# Editing a minibinder against a fungal thioesterase domain

The starting design is a 64-residue minibinder that rests a helix and three strands against its target, a thioesterase domain-containing protein from Ajellomycetaceae.

Target sequence: MIAFEVAKLLEADGDEVRFLGSFNLLPHIKDRMRQLERVEVGINLSYFLDLISEEYAHKISPKLHELSNDDALDHIMSCAPQDRLAEYSLTKNKLKTWITLAHKMQEATLEYEPSGSVASIDVFHAIPLNQVAANRTDWIGNELSKWADFSREPPRMHHVDGAHYTMMSPEHVFTFKKTLQRALRERGL

Starting binder: MDRRTRLRRVVDEPLDDVASDRSSRRSIEDLLVAERGGGLEILFEFEDRDDGRYYFSVVDADSL

Structure prediction before any mutation:
């Protein structure tokens, strides 16, 4: 859901959203995020960006919790490999903005219903879990079709093999990548 | 390396990383590609199934 909210903000700011893809998810996704403190959001984002290792993230977390948010961010920036910072064009202010957005969205998602729209959305559908739909046709027709409420152009639907948690497994990732790359090419990417 | 080849690599590498994780701890839930300031910015949204955390990757495909 965060990608949809970021896409809306970018379009409102006059930037071009070239592609927004949802990988077998409803617009009204149950928030599976537990409530994280801002410093935890910062640590997780830093680990994911390879600014710090998972091992180091666990080691330093208690210390970062004791610091102010600004001082914790300074510490992360000082530990980050210089080539990684350059690769992402990542400044302290840019990272702070992303952490703030992620933290604010987390607080909102438990009771939030998505609103507004983006120009277009690509939806990748896999086999649904039995408890959410009887089959793929019902999954697409009754649930994934709700993306049309949030897209000014009709959503583009893409078939992928597997189910939600296996569509990127070693068995399926090669064909998923081919389908995703075709969808990107159809957008001129 | 041209823009399209860089974009392909930047998109494919996280998918390969998730696929190769034998513990199956992460999944990718969506992808955003935006044009800003003459370059492409890419955002992946992830779920970590072991601790239920969500996090993001932002990559500037044209910055290097």
């Amino acid at each position: 859901m965060i990608a949809f909210e970021v896409a809306k903000l970018l379009e409102a700011d006059g930037d071009e959203v070239r592609f927004l893809g949802s990988f077998n998810l409803l617009p009204h996704i149950k928030d599976r995020m537990r409530q994280l403190e801002r410093v935890e959001v910062g640590i997780n984002l830093s680990y994911f960006l390879d600014l710090i290792s998972e091992e180091y993230a666990h080691k330093i977390s208690p210390k970062l919790h004791e610091l102010s948010n600004d001082d914790a961010l300074d510490h992360i920036m000082s530990c980050a490999p210089q080539d990684r910072l350059a690769e992402y064009s990542l400044t302290k202010n840019k990272l702070k903005t992303w952490i703030t957005l992620a933290h604010k969205m987390q607080e909102a998602t438990l009771e939030y219903e998505p609103s507004g729209s983006v120009a277009s959305i690509d939806v990748f559908h896999a086999i649904p879990l039995n408890q959410v739909a009887a089959n793929r046709t019902d999954w697409i027709g009754n649930e994934l079709s709700k993306w049309a409420d949030f897209s000014r152009e009709p959503p583009r639907m893409h078939h992928v093999d597997g189910a939600h948690y296996t569509m990127m497994s070693p068995e399926h990732v090669f064909t998923f990548k081919k389908t995703l790359q075709r969808a990107l090419r159809e957008r001129g990417l | 390396m041209d823009r399209r080849t860089r974009l392909r690599r930047v998109v494919d590498e996280p998918l390969d990383d998730v696929a190769s994780d034998r513990s199956s701890r992460r999944s990718i839930e969506d992808l955003l590609v935006a044009e800003r300031g003459g370059g492409l910015e890419i955002l992946f949204e992830f779920e970590d199934r072991d601790d239920g955390r969500y996090y993001f990757s932002v990559v500037d495909a044209d910055s290097l």

All structures and binding outcomes here are computed, not measured. Residues belong to the binder unless marked as the target's.

The first strand pairs with the target's backbone through E29, L31, V33 and E35. On the helix, V11 and L15 meet hydrophobic side chains, while D16 forms a salt bridge with target K177. Each round edits the working design, the best so far.

## Round 1: S27D/L32I/R49K/R53Q

Does S27D/L32I/R49K/R53Q weaken or strengthen predicted binding?

Result: It weakens it, so the starting design stays. Isoleucine branches nearer the backbone than leucine, and I32 gives up target A7 and V17 while gaining target A3. K49 loses target Y165, though Q53 adds a hydrogen bond to target R34. No single edit can be blamed.

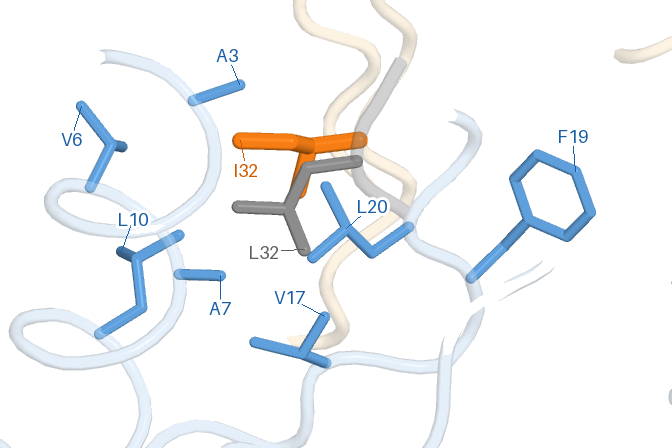
L32I near target A3, V6, A7, V17 and L20, with the old side chain gray, the new orange and target residues blue. Each close-up shows one of several predicted models, with close polar atoms joined by dashes; the text goes by what most predictions agree on, which may be fewer bonds.

## Round 2: L31I/D51T

Where does L31I/D51T land relative to the working design?

Result: Above it in the predictions, and both edits carry forward. I31 keeps the strand pairing and trades packing against target L180 for target G21. T51 loses a glancing contact with target R34. Isoleucine's preference for strands may help, but neither edit is isolated.

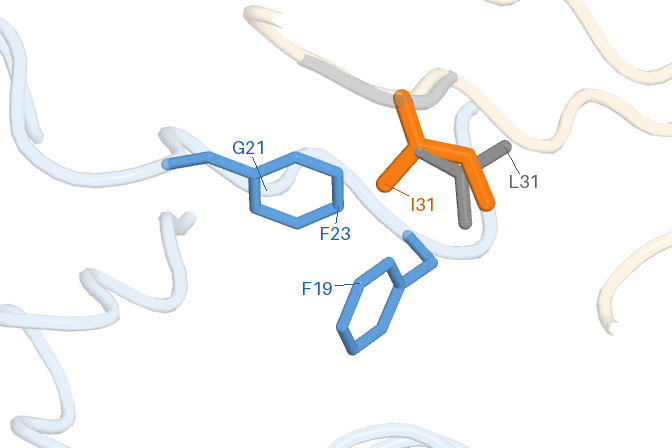
L31I beside target F19, G21 and F23.

## Round 3: L15N/D50H

What is the call on L15N/D50H: keep, cut or indifferent?

Result: Cut; predicted binding worsens greatly. The variant cannot be placed reliably. D50 has no steady contact to lose, whereas L15 nestles against target M168, F176 and K177, so polar asparagine in that largely hydrophobic patch is the likelier cause.

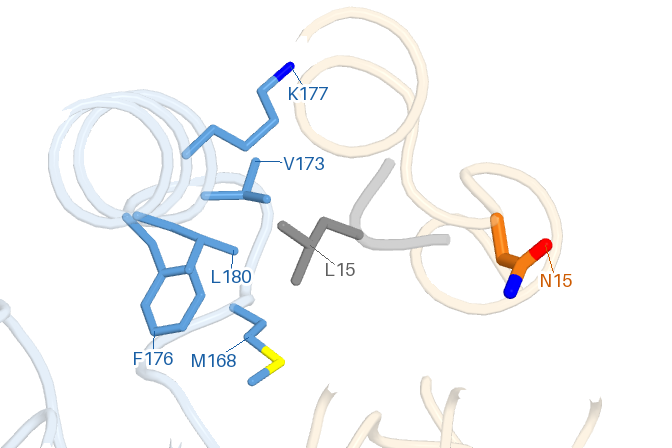
L15N overlaid on the earlier pose, near target M168, F176 and K177.

## Round 4: I28L/R36K

Should I28L/R36K be a priority to make?

Result: No; predicted binding falls sharply, and no dependable pose emerges. In the working design, I28 touches target F23 and M168, and R36 forms a salt bridge with target D15. Both edits preserve chemical character, suggesting that shape or reach matters.

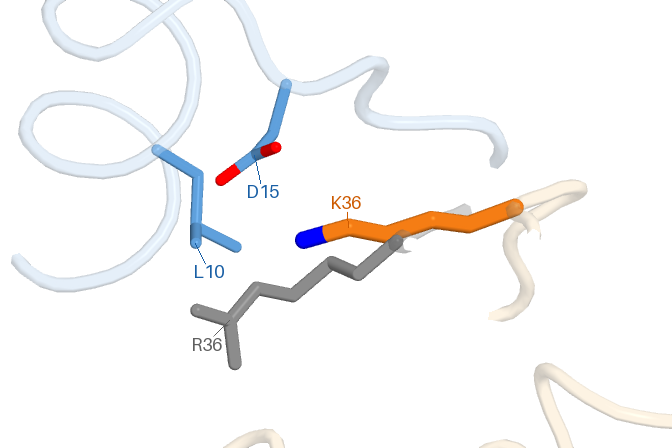
R36K overlaid on the earlier pose, near target L10 and D15.

## Round 5: R25L/D50Y

Does R25L/D50Y loosen or tighten the modelled association?

Result: It does neither, and the working design stands. Loop position 25 makes no lasting contact before or after. Y50 reaches target E54, but elsewhere R49 slips off target Y165, so gains and losses may cancel.

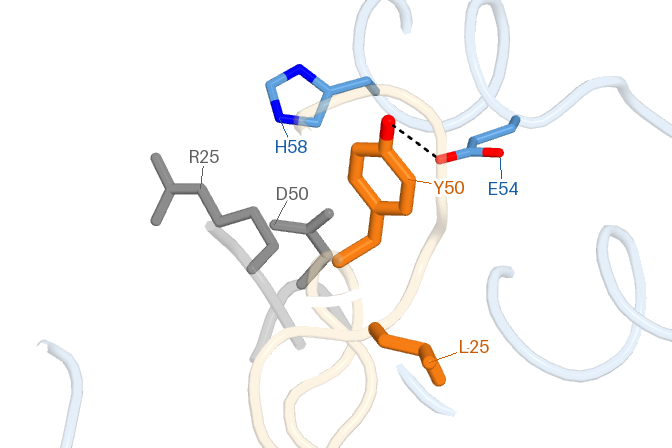
D50Y and R25L with target E54 and H58.

## Round 6: E45D/E47Q

Where does E45D/E47Q stand against the working design?

Result: Below it in predicted binding. The shorter D45 still touches target I2 but loses the hydrogen bond to its backbone. Neutral Q47 loses the hydrogen bond to target Y165. Either loss could explain the decline.

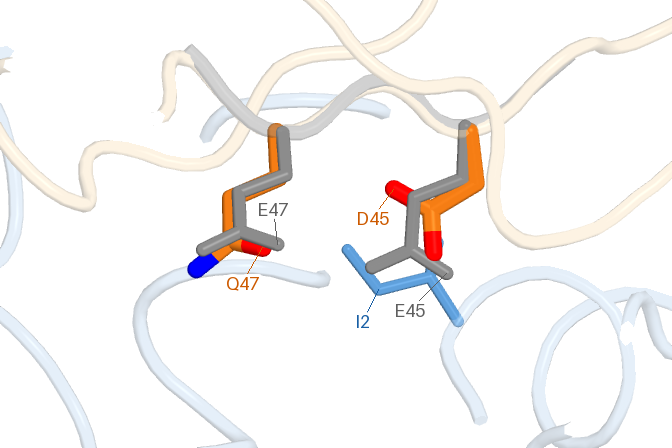
E45D and E47Q with target I2.

## Round 7: L15N/I31V

Is L15N/I31V one to keep, cut or shrug at?

Result: Cut; predicted binding is far worse, with no trustworthy pose. Valine trims the side chain facing target F19 and F23. Both variants carrying L15N fail alike, adding to the suspicion that position 15 needs a hydrophobic residue.

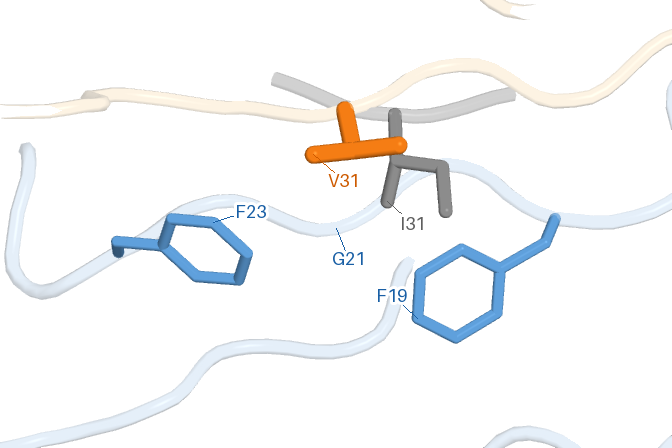
I31V near target F19, G21 and F23.

## Round 8: R25G/I28L

Does R25G/I28L deserve priority?

Result: No; computed binding falls. L28 retains target F23 and M168, and flexible G25 makes no steady contact, but I31 stops packing against target G21. Because I28L holds a pose here, it probably does not explain round 4 alone.

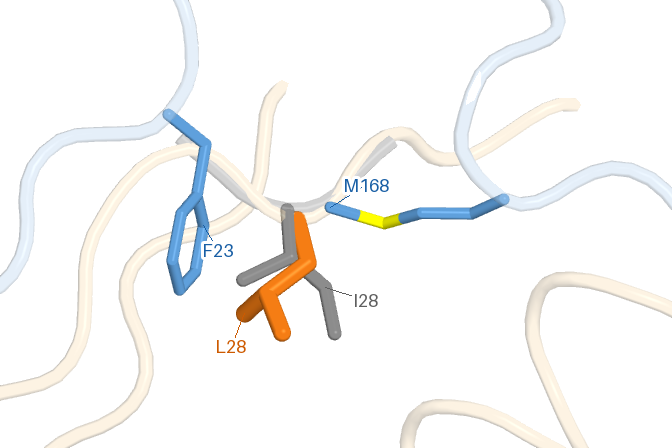
I28L beside target F23 and M168.

## Round 9: I31V/R49M

Is I31V/R49M expected to weaken or strengthen binding?

Result: Weaken it. V31, a carbon smaller, keeps its backbone hydrogen bond to target G21 but no longer packs there. M49 still meets target Y165. The pose shifts too, so looser packing at 31 is only one possible cause.

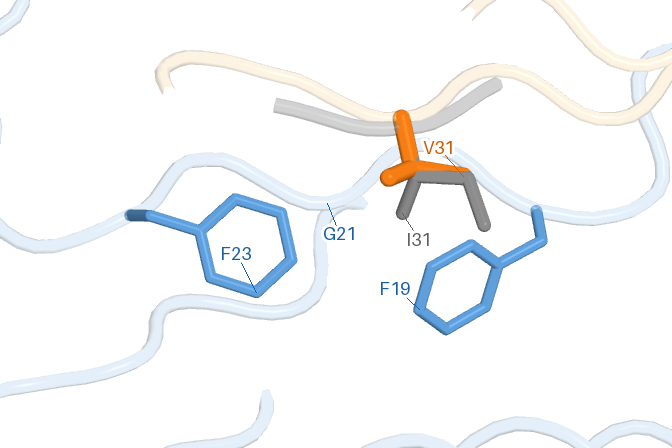
I31V with target F19, G21 and F23, the old binder overlaid on the new pose.

## Round 10: A19E/D50F

Where does A19E/D50F rank beside the working design?

Result: Far below it in the predictions. E19 keeps target V173 and adds target P170, while F50 finds no stable partner. Elsewhere, D16 stops packing against target K177. A larger, charged residue on this nonpolar surface may unsettle the helix.

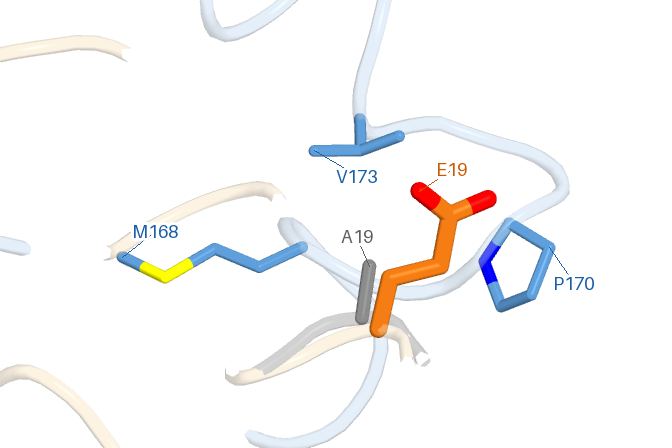
A19E near target M168, P170 and V173.

## Round 11: L7I/D30L

Keep, cut or indifferent on L7I/D30L?

Result: Cut; modelled binding worsens. I7 retains target L189, and L30 adds target S22 and L25 to its contacts. However, R8 loses a hydrogen bond to target Q181, and I31 its packing against target G21. These mixed changes leave the decline unexplained.

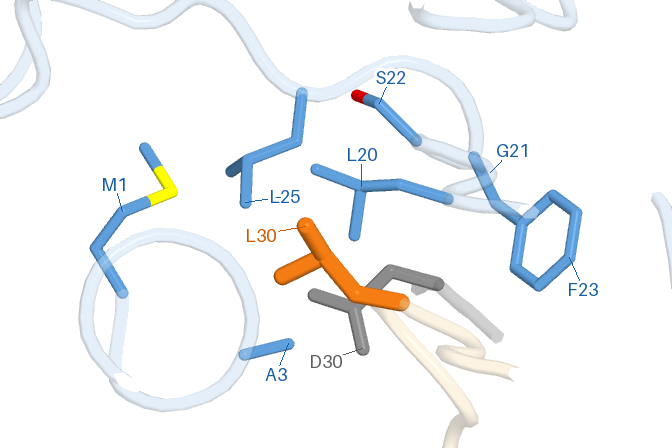
D30L among target M1, A3, S22 and L25.

## Round 12: D30M/E47R/D50L/Y54V

Should D30M/E47R/D50L/Y54V move up the list to make?

Result: Yes; predicted binding rises, and all four edits join the working design. M30 keeps target M1 and A3 and extends to target L20, S22, L25 and W147. Long, flexible methionine plausibly suits this mostly hydrophobic pocket better than aspartate.

R47 exchanges a hydrogen bond to target Y165 for a salt bridge with target E40. Two previously unengaged positions join in: L50 meets target N44 and H58, and V54 meets target I2. The pose also shifts, and the credit belongs to the set.

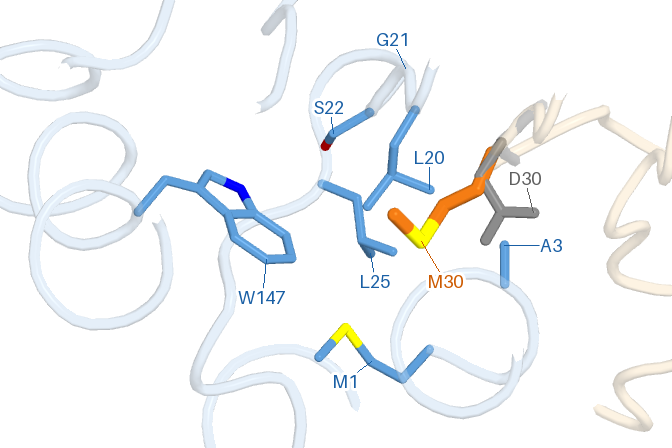
D30M among target M1, A3, L20, S22, L25 and W147.

## Round 13: R22H/F56Y

Does R22H/F56Y weaken or strengthen the predicted association?

Result: It does neither, so the edits are left behind. H22 gives up a salt bridge with target E55 and only grazes target D50, while Y56 preserves aromatic packing against target I2. That salt bridge appears dispensable.

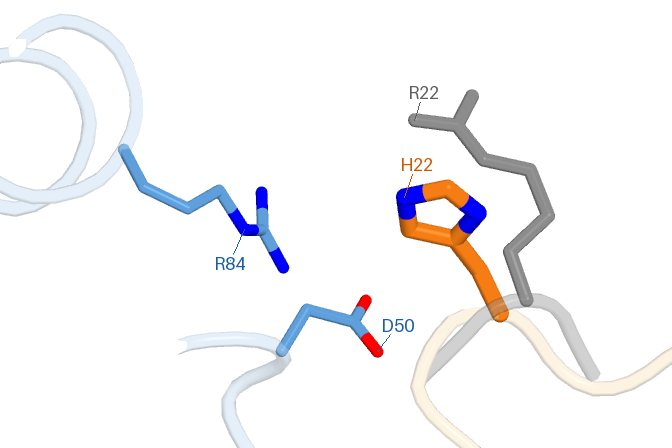
R22H near target D50 and R84.

## Round 14: L43Y/R49I

Where does L43Y/R49I land relative to the working design?

Result: Below it in computed binding. Bulkier Y43 keeps target V6 but moves from target A3 to target L10. I49 touches target F48 and abandons target Y165, where arginine both packs and donates a hydrogen bond. Either change may be costly.

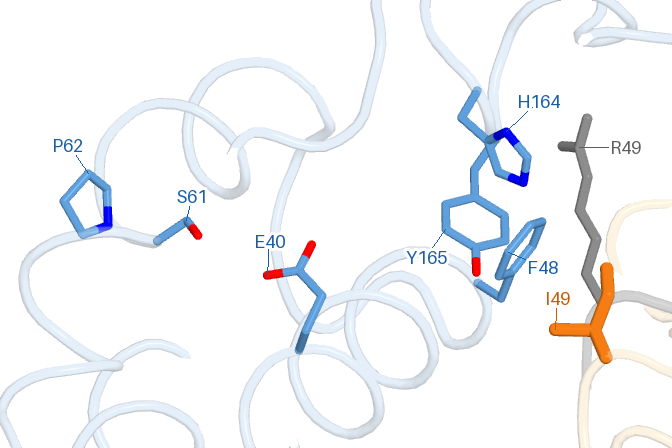
R49I with target F48 and Y165.

## Round 15: D12E/V33L

What is the verdict on D12E/V33L: keep, cut or indifferent?

Result: Indifferent; predicted binding is about level, and the working design stays. The longer E12 adds a salt bridge with target K177. L33 keeps the strand pairing and swaps target L189 for target L184, while L40 also loses target L189. The effects may offset.

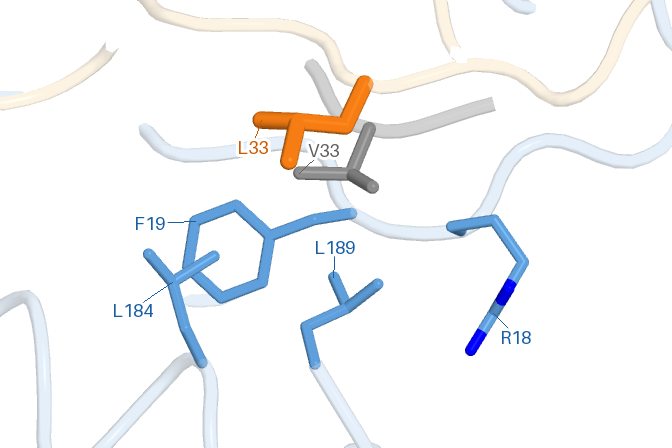
V33L near target R18, F19, L184 and L189.

## Round 16: A19N/S23L

Is A19N/S23L worth prioritizing?

Result: No; predicted binding drops steeply. N19 adds contacts with target M168, S169 and P170, and L23 moves from target H58 to target Y88. As in round 10, D16 loses its packing against target K177. Crowding at 19 is plausible, though neither round isolates it.

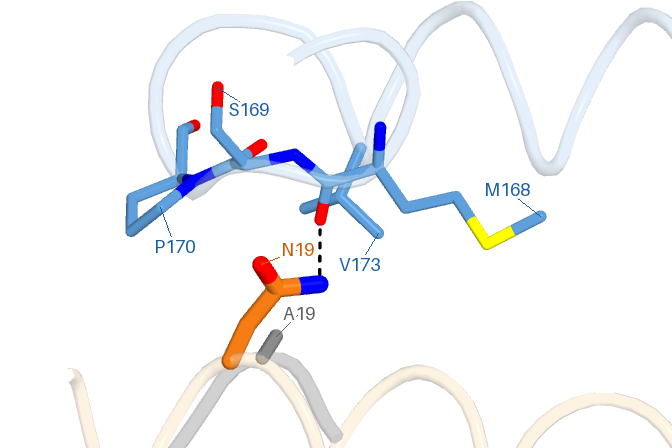
A19N beside target M168, S169, P170 and V173.

## The final design

The best design overall comes from round 12 and carries D30M/L31I/E47R/D50L/D51T/Y54V. It is predicted to bind better than the start, with a confidently modelled interface.

Final binder: MDRRTRLRRVVDEPLDDVASDRSSRRSIEMILVAERGGGLEILFEFRDRLTGRVYFSVVDADSL

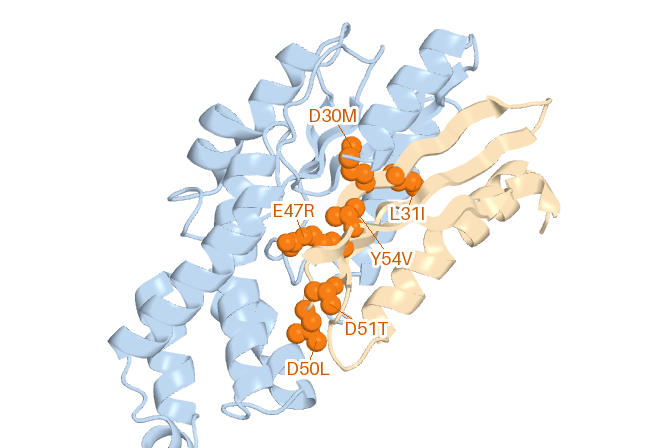
The final complex, with the target pale blue, the binder pale orange and side chains that differ from the start as orange spheres.

## What this target wants

The predictions favor a strand paired with the target's backbone and lined with hydrophobic side chains: isoleucine at 28 and 31, methionine at 30, leucine at 32, and valine or perhaps leucine at 33. On the helix, they favor hydrophobic V11 and L15, acidic residues near target K177, and small alanine at 19.

Around this core, the favored design has E45 reaching the backbone at the target's start, R36 and R47 pairing with target D15 and E40, and R49 meeting target Y165. Loop positions 22, 25 and 50 appear more tolerant.

The predictions argue most strongly against a polar residue at 15 or a larger polar one at 19. Shortening 31 or 45 and making seemingly mild swaps at 28, 32 or 36 also accompany losses. Since every round combines edits, these preferences remain inferences.